The target was the bacterial pyrimidine/purine nucleoside phosphorylase.

Target sequence: MLTSNEYFDGNVKSIGFATHEPGAESASVGVMAPGEYTFTTGKAEEMSVISGRLRVLLPNTSAWQDFGPDAQFSVPGSSSFQVQVEVATAYLCRYLNI

Starting minibinder sequence: SNEGLSEEELEERLRELIKEMKEKGDEEAKKAFVKIIERAIEAYKEYSKAAIKVAGEVENQEVANQLQKYASELQTRIKRLERLLKQ

Modelled complex:
Amino acid sequence: MLTSNEYFDGNVKSIGFATHEPGAESASVGVMAPGEYTFTTGKAEEMSVISGRLRVLLPNTSAWQDFGPDAQFSVPGSSSFQVQVEVATAYLCRYLNI
Amino acid sequence: SNEGLSEEELEERLRELIKEMKEKGDEEAKKAFVKIIERAIEAYKEYSKAAIKVAGEVENQEVANQLQKYASELQTRIKRLERLLKQ
Repeated sequence: MLTSNEYFDGNVKSIGFATHEPGAESASVGVMAPGEYTFTTGKAEEMSVISGRLRVLLPNTSAWQDFGPDAQFSVPGSSSFQVQVEVATAYLCRYLNI
Repeated sequence: SNEGLSEEELEERLRELIKEMKEKGDEEAKKAFVKIIERAIEAYKEYSKAAIKVAGEVENQEVANQLQKYASELQTRIKRLERLLKQ
């Protein structure tokens, strides 16, 4: 079952679905329009960039990091992270059971 | 992930592991390993379907093209894993 989601007044759109993978029961594929966003996490997340580039400030860090295509980063659960997007960026997010 | 192995190298290492388990007669370990690969194939199919759907909804054509390319790459990975399971 694919679930359509919209965030930040439609500037971030995604399709969520169950994966039934060990350690990751769900995921989403989405696109972020240019902009600045703050995301909160319930479960820990593994973010993979498909196209474009995300400038990310991870929790407990003081420096922004750039992630381009095929790059991946993780965010702890019950936390938050900030993202700056200069070009429309497609991503895969896996929601982890850790 | 780019952890220093190409898809071809990973496929060869997986093929060798399956062969070793088969030769040692460890059917329970082989069954568990095959199930992990089957679940990865299923997940890749779902990622591909979602990418195609998002590609049809975005206005930016370059992003849509990259999502279509991503889905195509996943289908190639699925075929390689399916071939591996037929051994």

All structures and binding effects described here were predicted by computation, not measured in a laboratory.

## Candidate 1: N60->K and L67->F

The binder changes N60->K, in a loop, and L67->F, in helix 3, were predicted to impair binding. Neither this candidate nor the starting design could be placed reliably on the target, so no contacts explained the difference. The starting design remained the current lead.

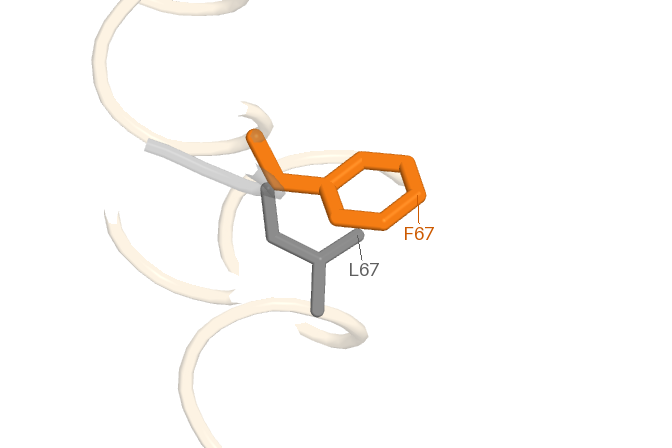
L67->F, with the old binder laid onto the new pose, the old side chain gray and the new one orange; target residues, blue in close-ups, were too distant to draw. Here and below, any dashes link polar atoms that lie close in one sampled model; some don't hold up in repeat predictions, and the text doesn't count them.

## Candidate 2: V54->L

V54->L, in helix 2, was expected to enhance affinity greatly. The binder now took a well-defined position, with L54 against target strand residues K13, I15, V29, G30 and V31. Leucine reaches farther than valine and favors a helix, so it probably filled this largely nonpolar patch better. This candidate became the current lead.

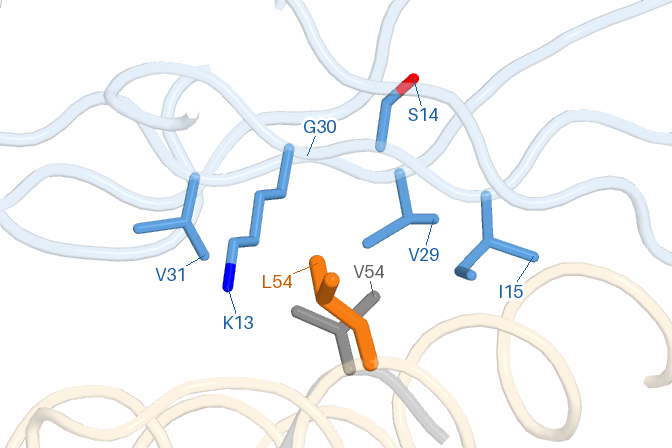
V54->L beside target K13, S14, I15, V29, G30 and V31.

## Candidate 3: K30->M and E46->M

The predicted effect of K30->M and E46->M, both in helix 2, was positive. Binder position 30 made no lasting target contact in either form, while position 46 lay against target F17 in both. Methionine plausibly suited that aromatic ring better than a charged glutamate, although neither change was tested alone. Both were carried forward.

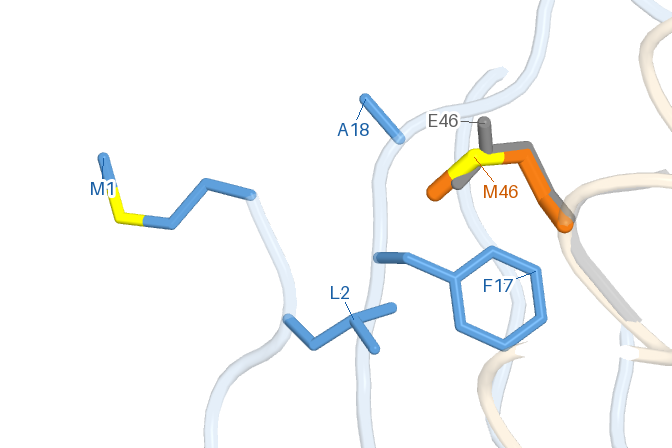
E46->M beside target M1, L2, F17 and A18.

## Candidate 4: E57->I and V58->P

With E57->I in helix 2 and V58->P in the following loop, the binder was far less likely to bind, by the model. In the current lead, E57 formed a hydrogen bond with target S4 and a backbone hydrogen bond with target K13, while V58 rested on target V31. The candidate had no dependable placement and was dropped. Lost polar bonds or a loop distorted by proline could have contributed.

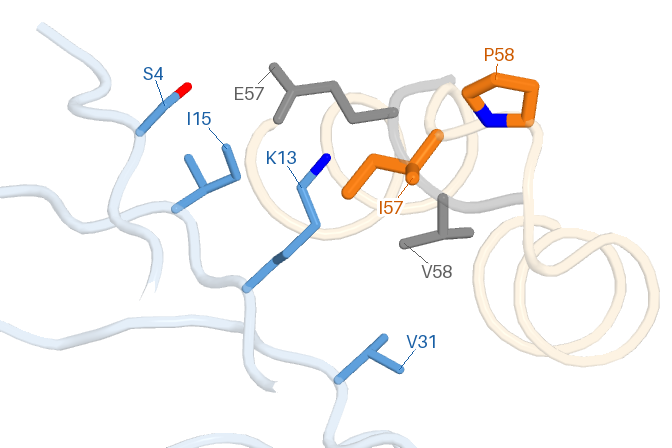
E57->I and V58->P, laid onto the earlier pose, with target S4, K13, I15 and V31.

## Candidate 5: A50->R and L54->Q

A50->R and L54->Q, a turn apart in helix 2, were predicted to impair binding severely. Binder A50 had nestled against target I15, F17 and V29, next to the patch covered by L54. A bulky charge and a polar amide probably suited this hydrophobic surface poorly, and the model no longer settled on a complex. Neither change was kept.

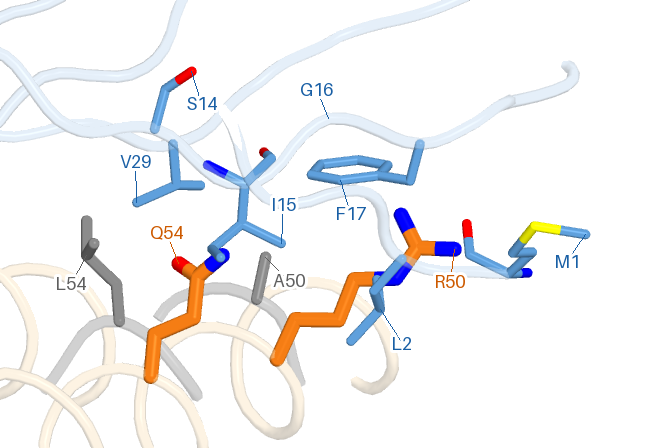
A50->R and L54->Q, laid onto the earlier pose, near target I15, F17 and V29.

## Candidate 6: R39->M and Y47->L

The helix 2 changes R39->M and Y47->L were expected to reduce affinity sharply. Binder R39 had touched target P22, and Y47 had lain against target F17 and L92 while hydrogen bonding to target E21. Leucine offers neither the ring nor the hydroxyl, which may explain why no reliable binding arrangement emerged, though its effect was not isolated. The current lead stood.

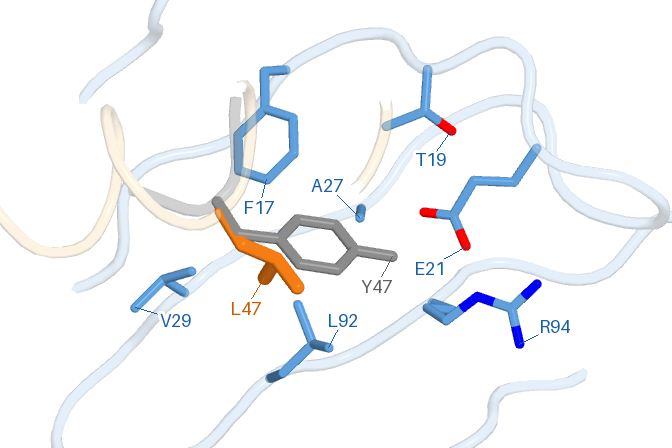
Y47->L, laid onto the earlier pose, near target F17, E21, V29 and L92.

## Candidate 7: R39->I

R39->I alone left predicted binding about the same. The binder's contact moved from P22 to neighboring E21 in the same target loop. Arginine's charge therefore seemed dispensable, which pointed toward Y47->L as the likelier problem in candidate 6. The current lead kept R39.

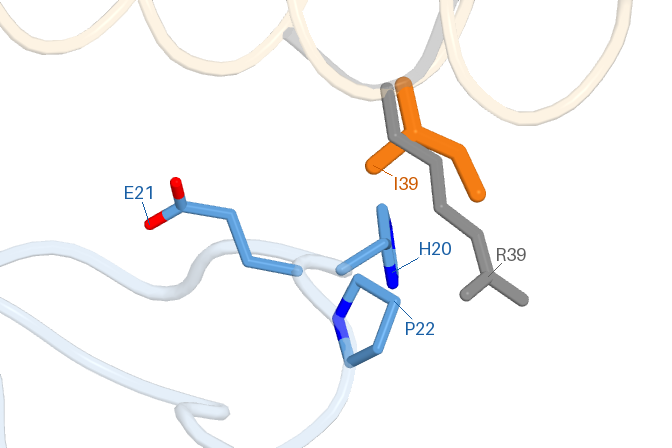
R39->I beside target H20, E21 and P22.

## Candidate 8: Q66->H

The predicted effect of Q66->H, in helix 3, was neutral. Glutamine had rested against target S51, and histidine kept that contact while adding a hydrogen bond. Such a bond replaces bonds to water, which may be why it brought no clear gain. The change was not adopted.

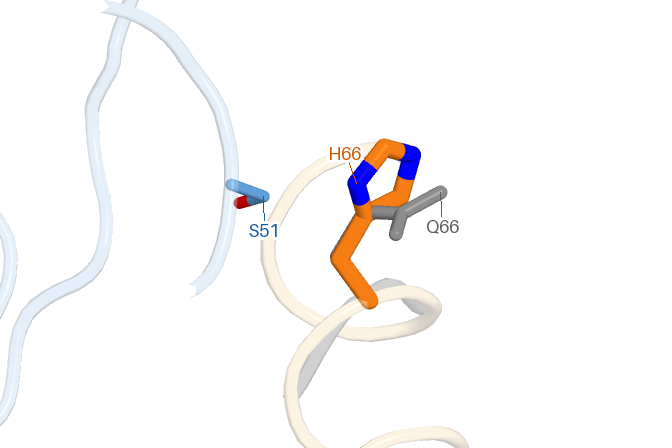
Q66->H beside target S51.

## Candidate 9: A51->E

A51->E, in helix 2, was predicted to impair binding greatly. Alanine had only grazed target V29, whereas glutamate pressed against it. The closer contact probably came at the cost of crowding a carboxylate against a nonpolar side chain that could not compensate for its lost water. The current lead retained A51.

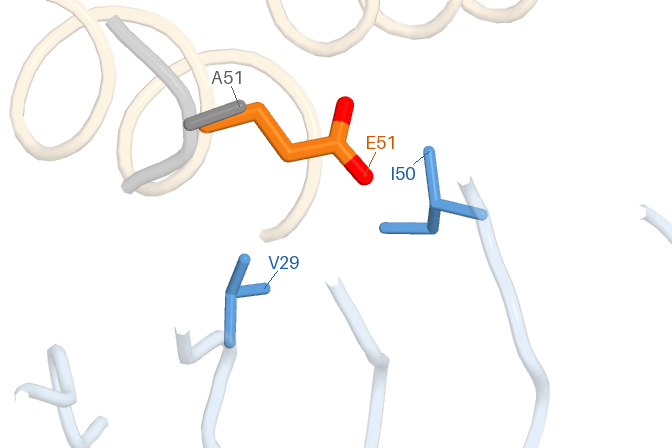
A51->E beside target V29 and I50.

## Candidate 10: I18->K and F33->M

I18->K in helix 1 and F33->M in helix 2 made the binder more likely to bind, by the model. Neither position touched the target consistently before or after, so the contacts did not explain the gain. An effect on the binder's own fold was possible. Both changes entered the current lead.

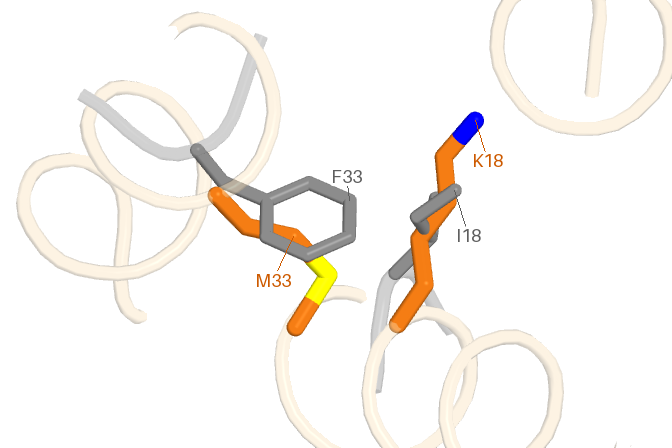
I18->K and F33->M, with no target residue near enough to draw.

## Candidate 11: V63->L and Y70->V

For V63->L and Y70->V, both in helix 3, the predicted effect was strongly negative. Binder V63 had met target V31, and Y70 had met target I50, but the candidate could not be positioned with any certainty. Enlarging one side chain while shrinking the other may have upset how the helix lay on the strands. The pair was discarded.

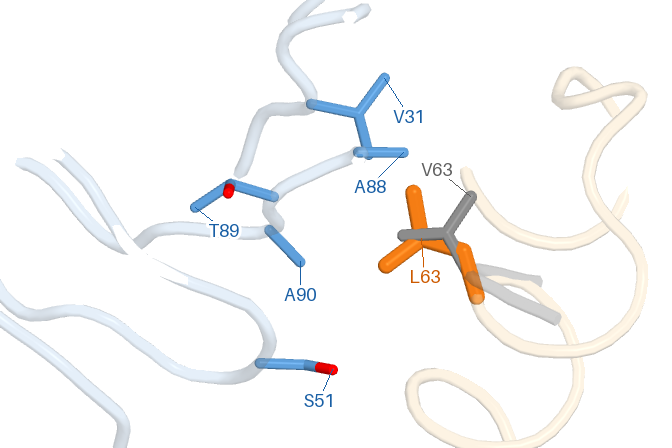
V63->L beside target V31, S51, A88, T89 and A90.

## Candidate 12: A51->V and K53->L

A51->V and K53->L, in helix 2, were expected to reduce affinity greatly and were not kept. V51 sat more firmly on target V29, while L53 retained lysine's contact with target I15 but lost target L2.

Elsewhere, binder A50 left target V29, L54 left target K13, and E57 lost its hydrogen bond to target S4. New contacts of Y47 with target T19 and L67 with target I50 did not compensate. Added bulk at 51 or shorter reach at 53 may have disturbed the seating of helix 2.

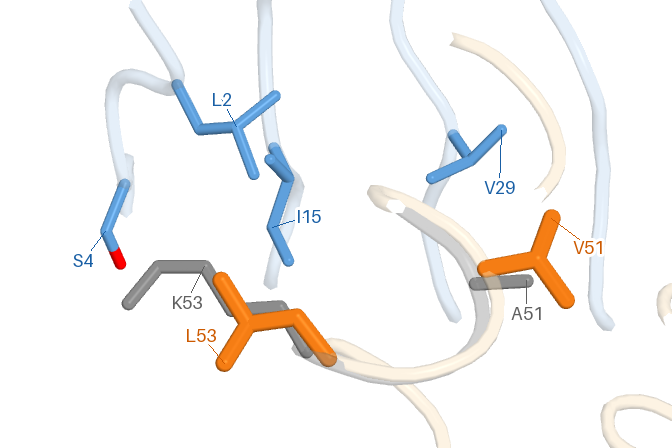
A51->V and K53->L beside target L2, S4, I15 and V29.

## Candidate 13: E57->I and Y70->W

Together, E57->I and Y70->W were expected to leave affinity essentially unchanged. I57 gave up glutamate's hydrogen bonds and only brushed target S4, K13 and I15, while W70 spread beyond target I50 to V29 and L92. Either the broader packing offset the lost bonds or neither mattered much. The result also cast suspicion on V58->P in candidate 4. The current lead stayed as it was.

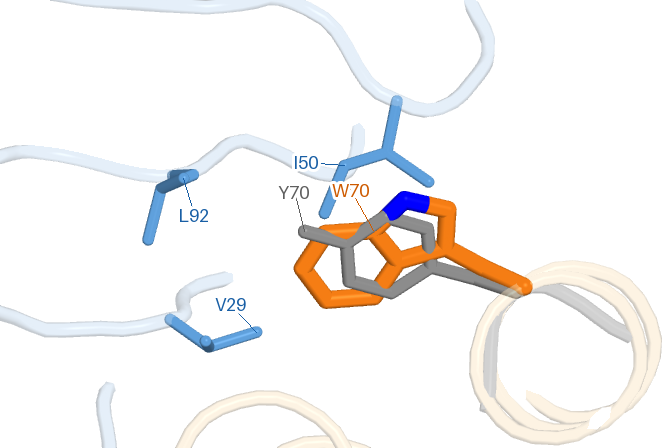
Y70->W beside target V29, I50 and L92.

## Candidate 14: N60->V and Y70->W

With N60->V and Y70->W, the binder was about as likely to bind as before, by the model. Loop position 60 skimmed target A88 in both forms. W70 again covered target V29, I50 and L92, while binder Y47 lost its hydrogen bond to target E21. The larger ring thus appeared tolerated, without a net benefit in either pairing, and neither change was retained.

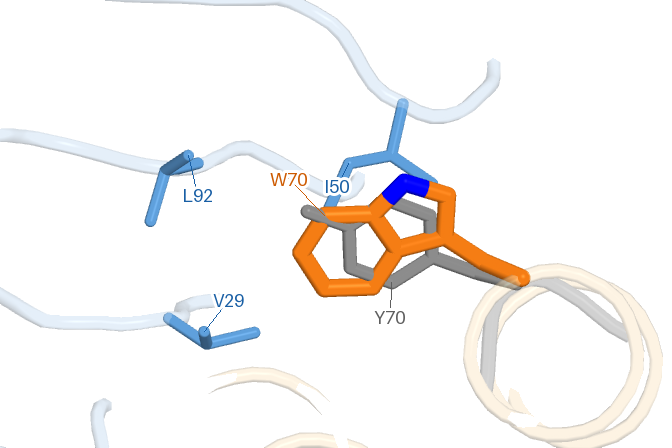
Y70->W in this candidate, with target V29, I50 and L92.

## Candidate 15: A51->I and L54->M

A51->I and L54->M were predicted to impair binding and were set aside. I51 leaned on target V29, and M54 kept leucine's partners while adding target S14. Binder Y47 also gained packing against target T19, E21 and A27. However, A50 parted from target I15 and V29, and E57 lost its bond to target S4. The longer side chains may have propped helix 2 away from its close fit.

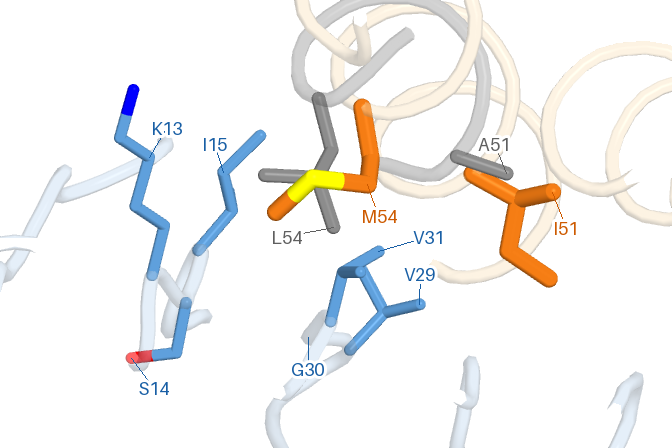
A51->I and L54->M beside target K13, S14, I15, V29, G30 and V31.

## Candidate 16: R39->A and A43->F

R39->A and A43->F, in helix 2, had no appreciable predicted effect. A39 no longer reached target P22, F43 lay against target E21 as alanine had, and binder V63 gained a contact with target A90. The stretch facing this target loop seemed tolerant of very different side-chain sizes. The current lead was unchanged.

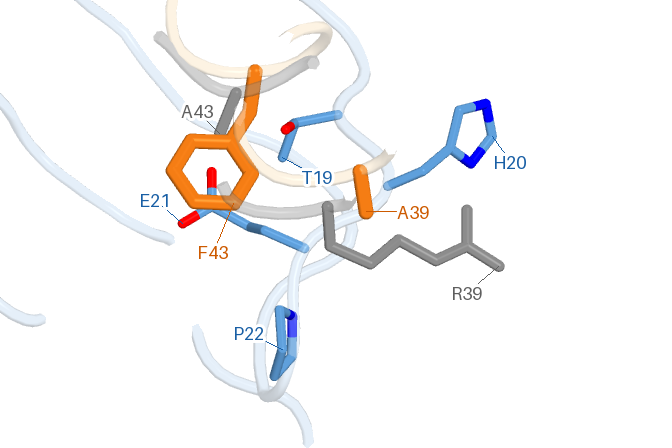
R39->A and A43->F beside target T19, H20, E21 and P22.

## Candidate 17: K53->Y and L67->M

The predicted effect of K53->Y in helix 2 and L67->M in helix 3 was strongly negative. Y53 held target I15 but lost L2, while M67 added target V31 to the existing contact with A90. Binder L54 lost target V29, and E57 lost its bond to target S4. As in candidate 12, replacing lysine coincided with disturbed neighbors, though the partner change could have been responsible. Neither was carried forward.

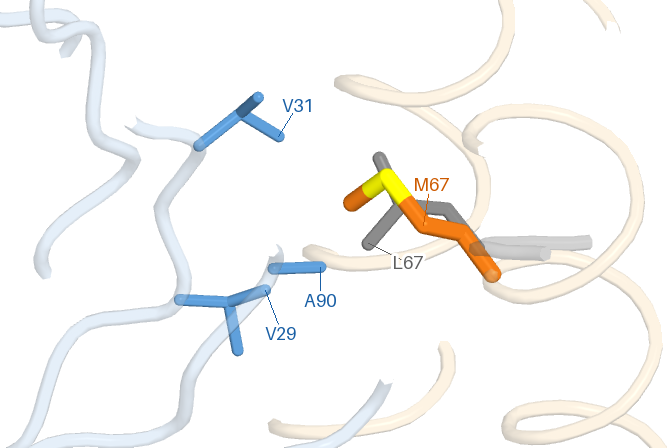
L67->M beside target V29, V31 and A90.

## Candidate 18: L54->I

L54->I alone was expected to reduce affinity sharply. Isoleucine touched target K13, S14 and I15 but no longer V29, G30 or V31, and binder E57 lost its bond to target S4. Like the original valine, isoleucine branches next to the backbone, a shape that apparently could not span both strands despite matching leucine in size. The current lead kept L54.

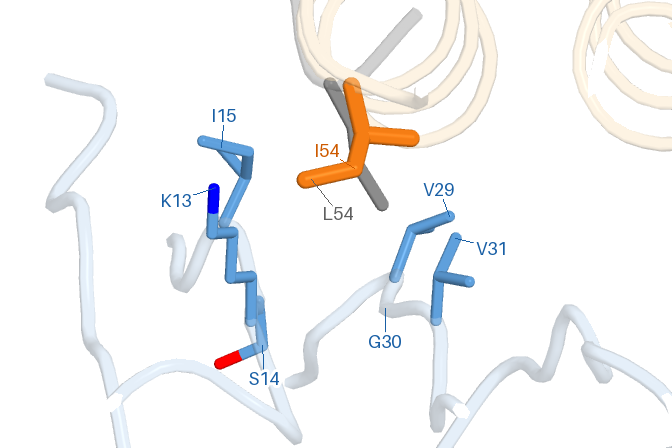
L54->I beside target K13, S14, I15, V29, G30 and V31.

## Candidate 19: R39->N and Y70->A

R39->N and Y70->A made the binder far less likely to bind, by the model. Their respective contacts with target P22 and I50 vanished and the binder shifted, with Y47 gaining target V29 and E57 losing its bond to target S4. Since position 39 had tolerated other replacements, removal of the ring supporting helix 3 was the likelier cause. The candidate was not taken forward.

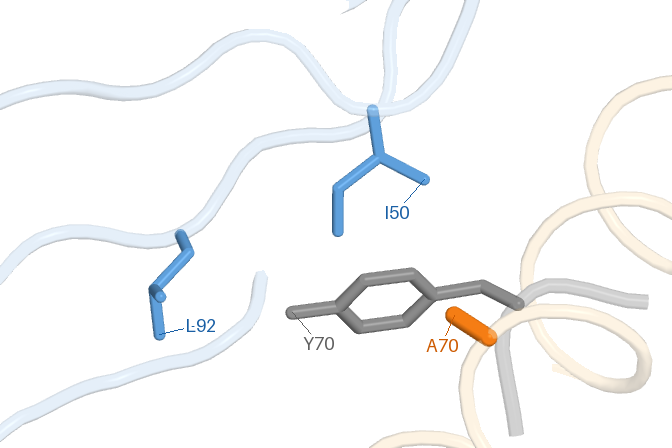
Y70->A beside target I50 and L92.

## The final design

The best design overall was candidate 10, which carried I18->K, K30->M, F33->M, E46->M and V54->L. It was predicted to bind far better than the starting design, through a confidently modelled interface.

Final sequence: SNEGLSEEELEERLRELKKEMKEKGDEEAMKAMVKIIERAIEAYKMYSKAAIKLAGEVENQEVANQLQKYASELQTRIKRLERLLKQ

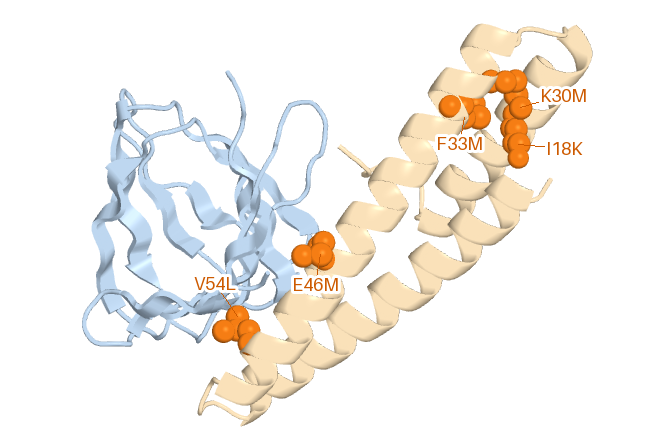
The final complex, with the target pale blue, the binder pale orange and side chains that differed from the start as orange spheres.

The predictions favored a mostly nonpolar face of helix 2 laid across the target's strands. The clearest preference was for leucine at binder position 54, bridging target K13 and I15 to V29, G30 and V31. Around it, they favored a small A51 and, on the evidence of paired changes, a small A50, methionine at 46 against target F17, tyrosine at 47 against target F17 and L92, and a long K53 reaching target L2.

Binder V58, V63 and L67 supplied nonpolar support over target V31 and A90, and position 70 appeared to need an aromatic ring over target I50. The bond from binder E57 to target S4 disappeared in several poorer candidates but also in a neutral one, so it may have marked a well-seated helix without being essential. Binder positions 39, 43 and 66 accepted some variation.

The predictions disfavored glutamate at binder position 51 and branching next to the backbone at 54. They also went against pairs of changes that put polar groups at 50 and 54, bulk at 51, proline at 58 or a small residue at 70. Added contacts alone did not improve predicted binding, which seemed to depend more on a close match of shape at the hydrophobic center.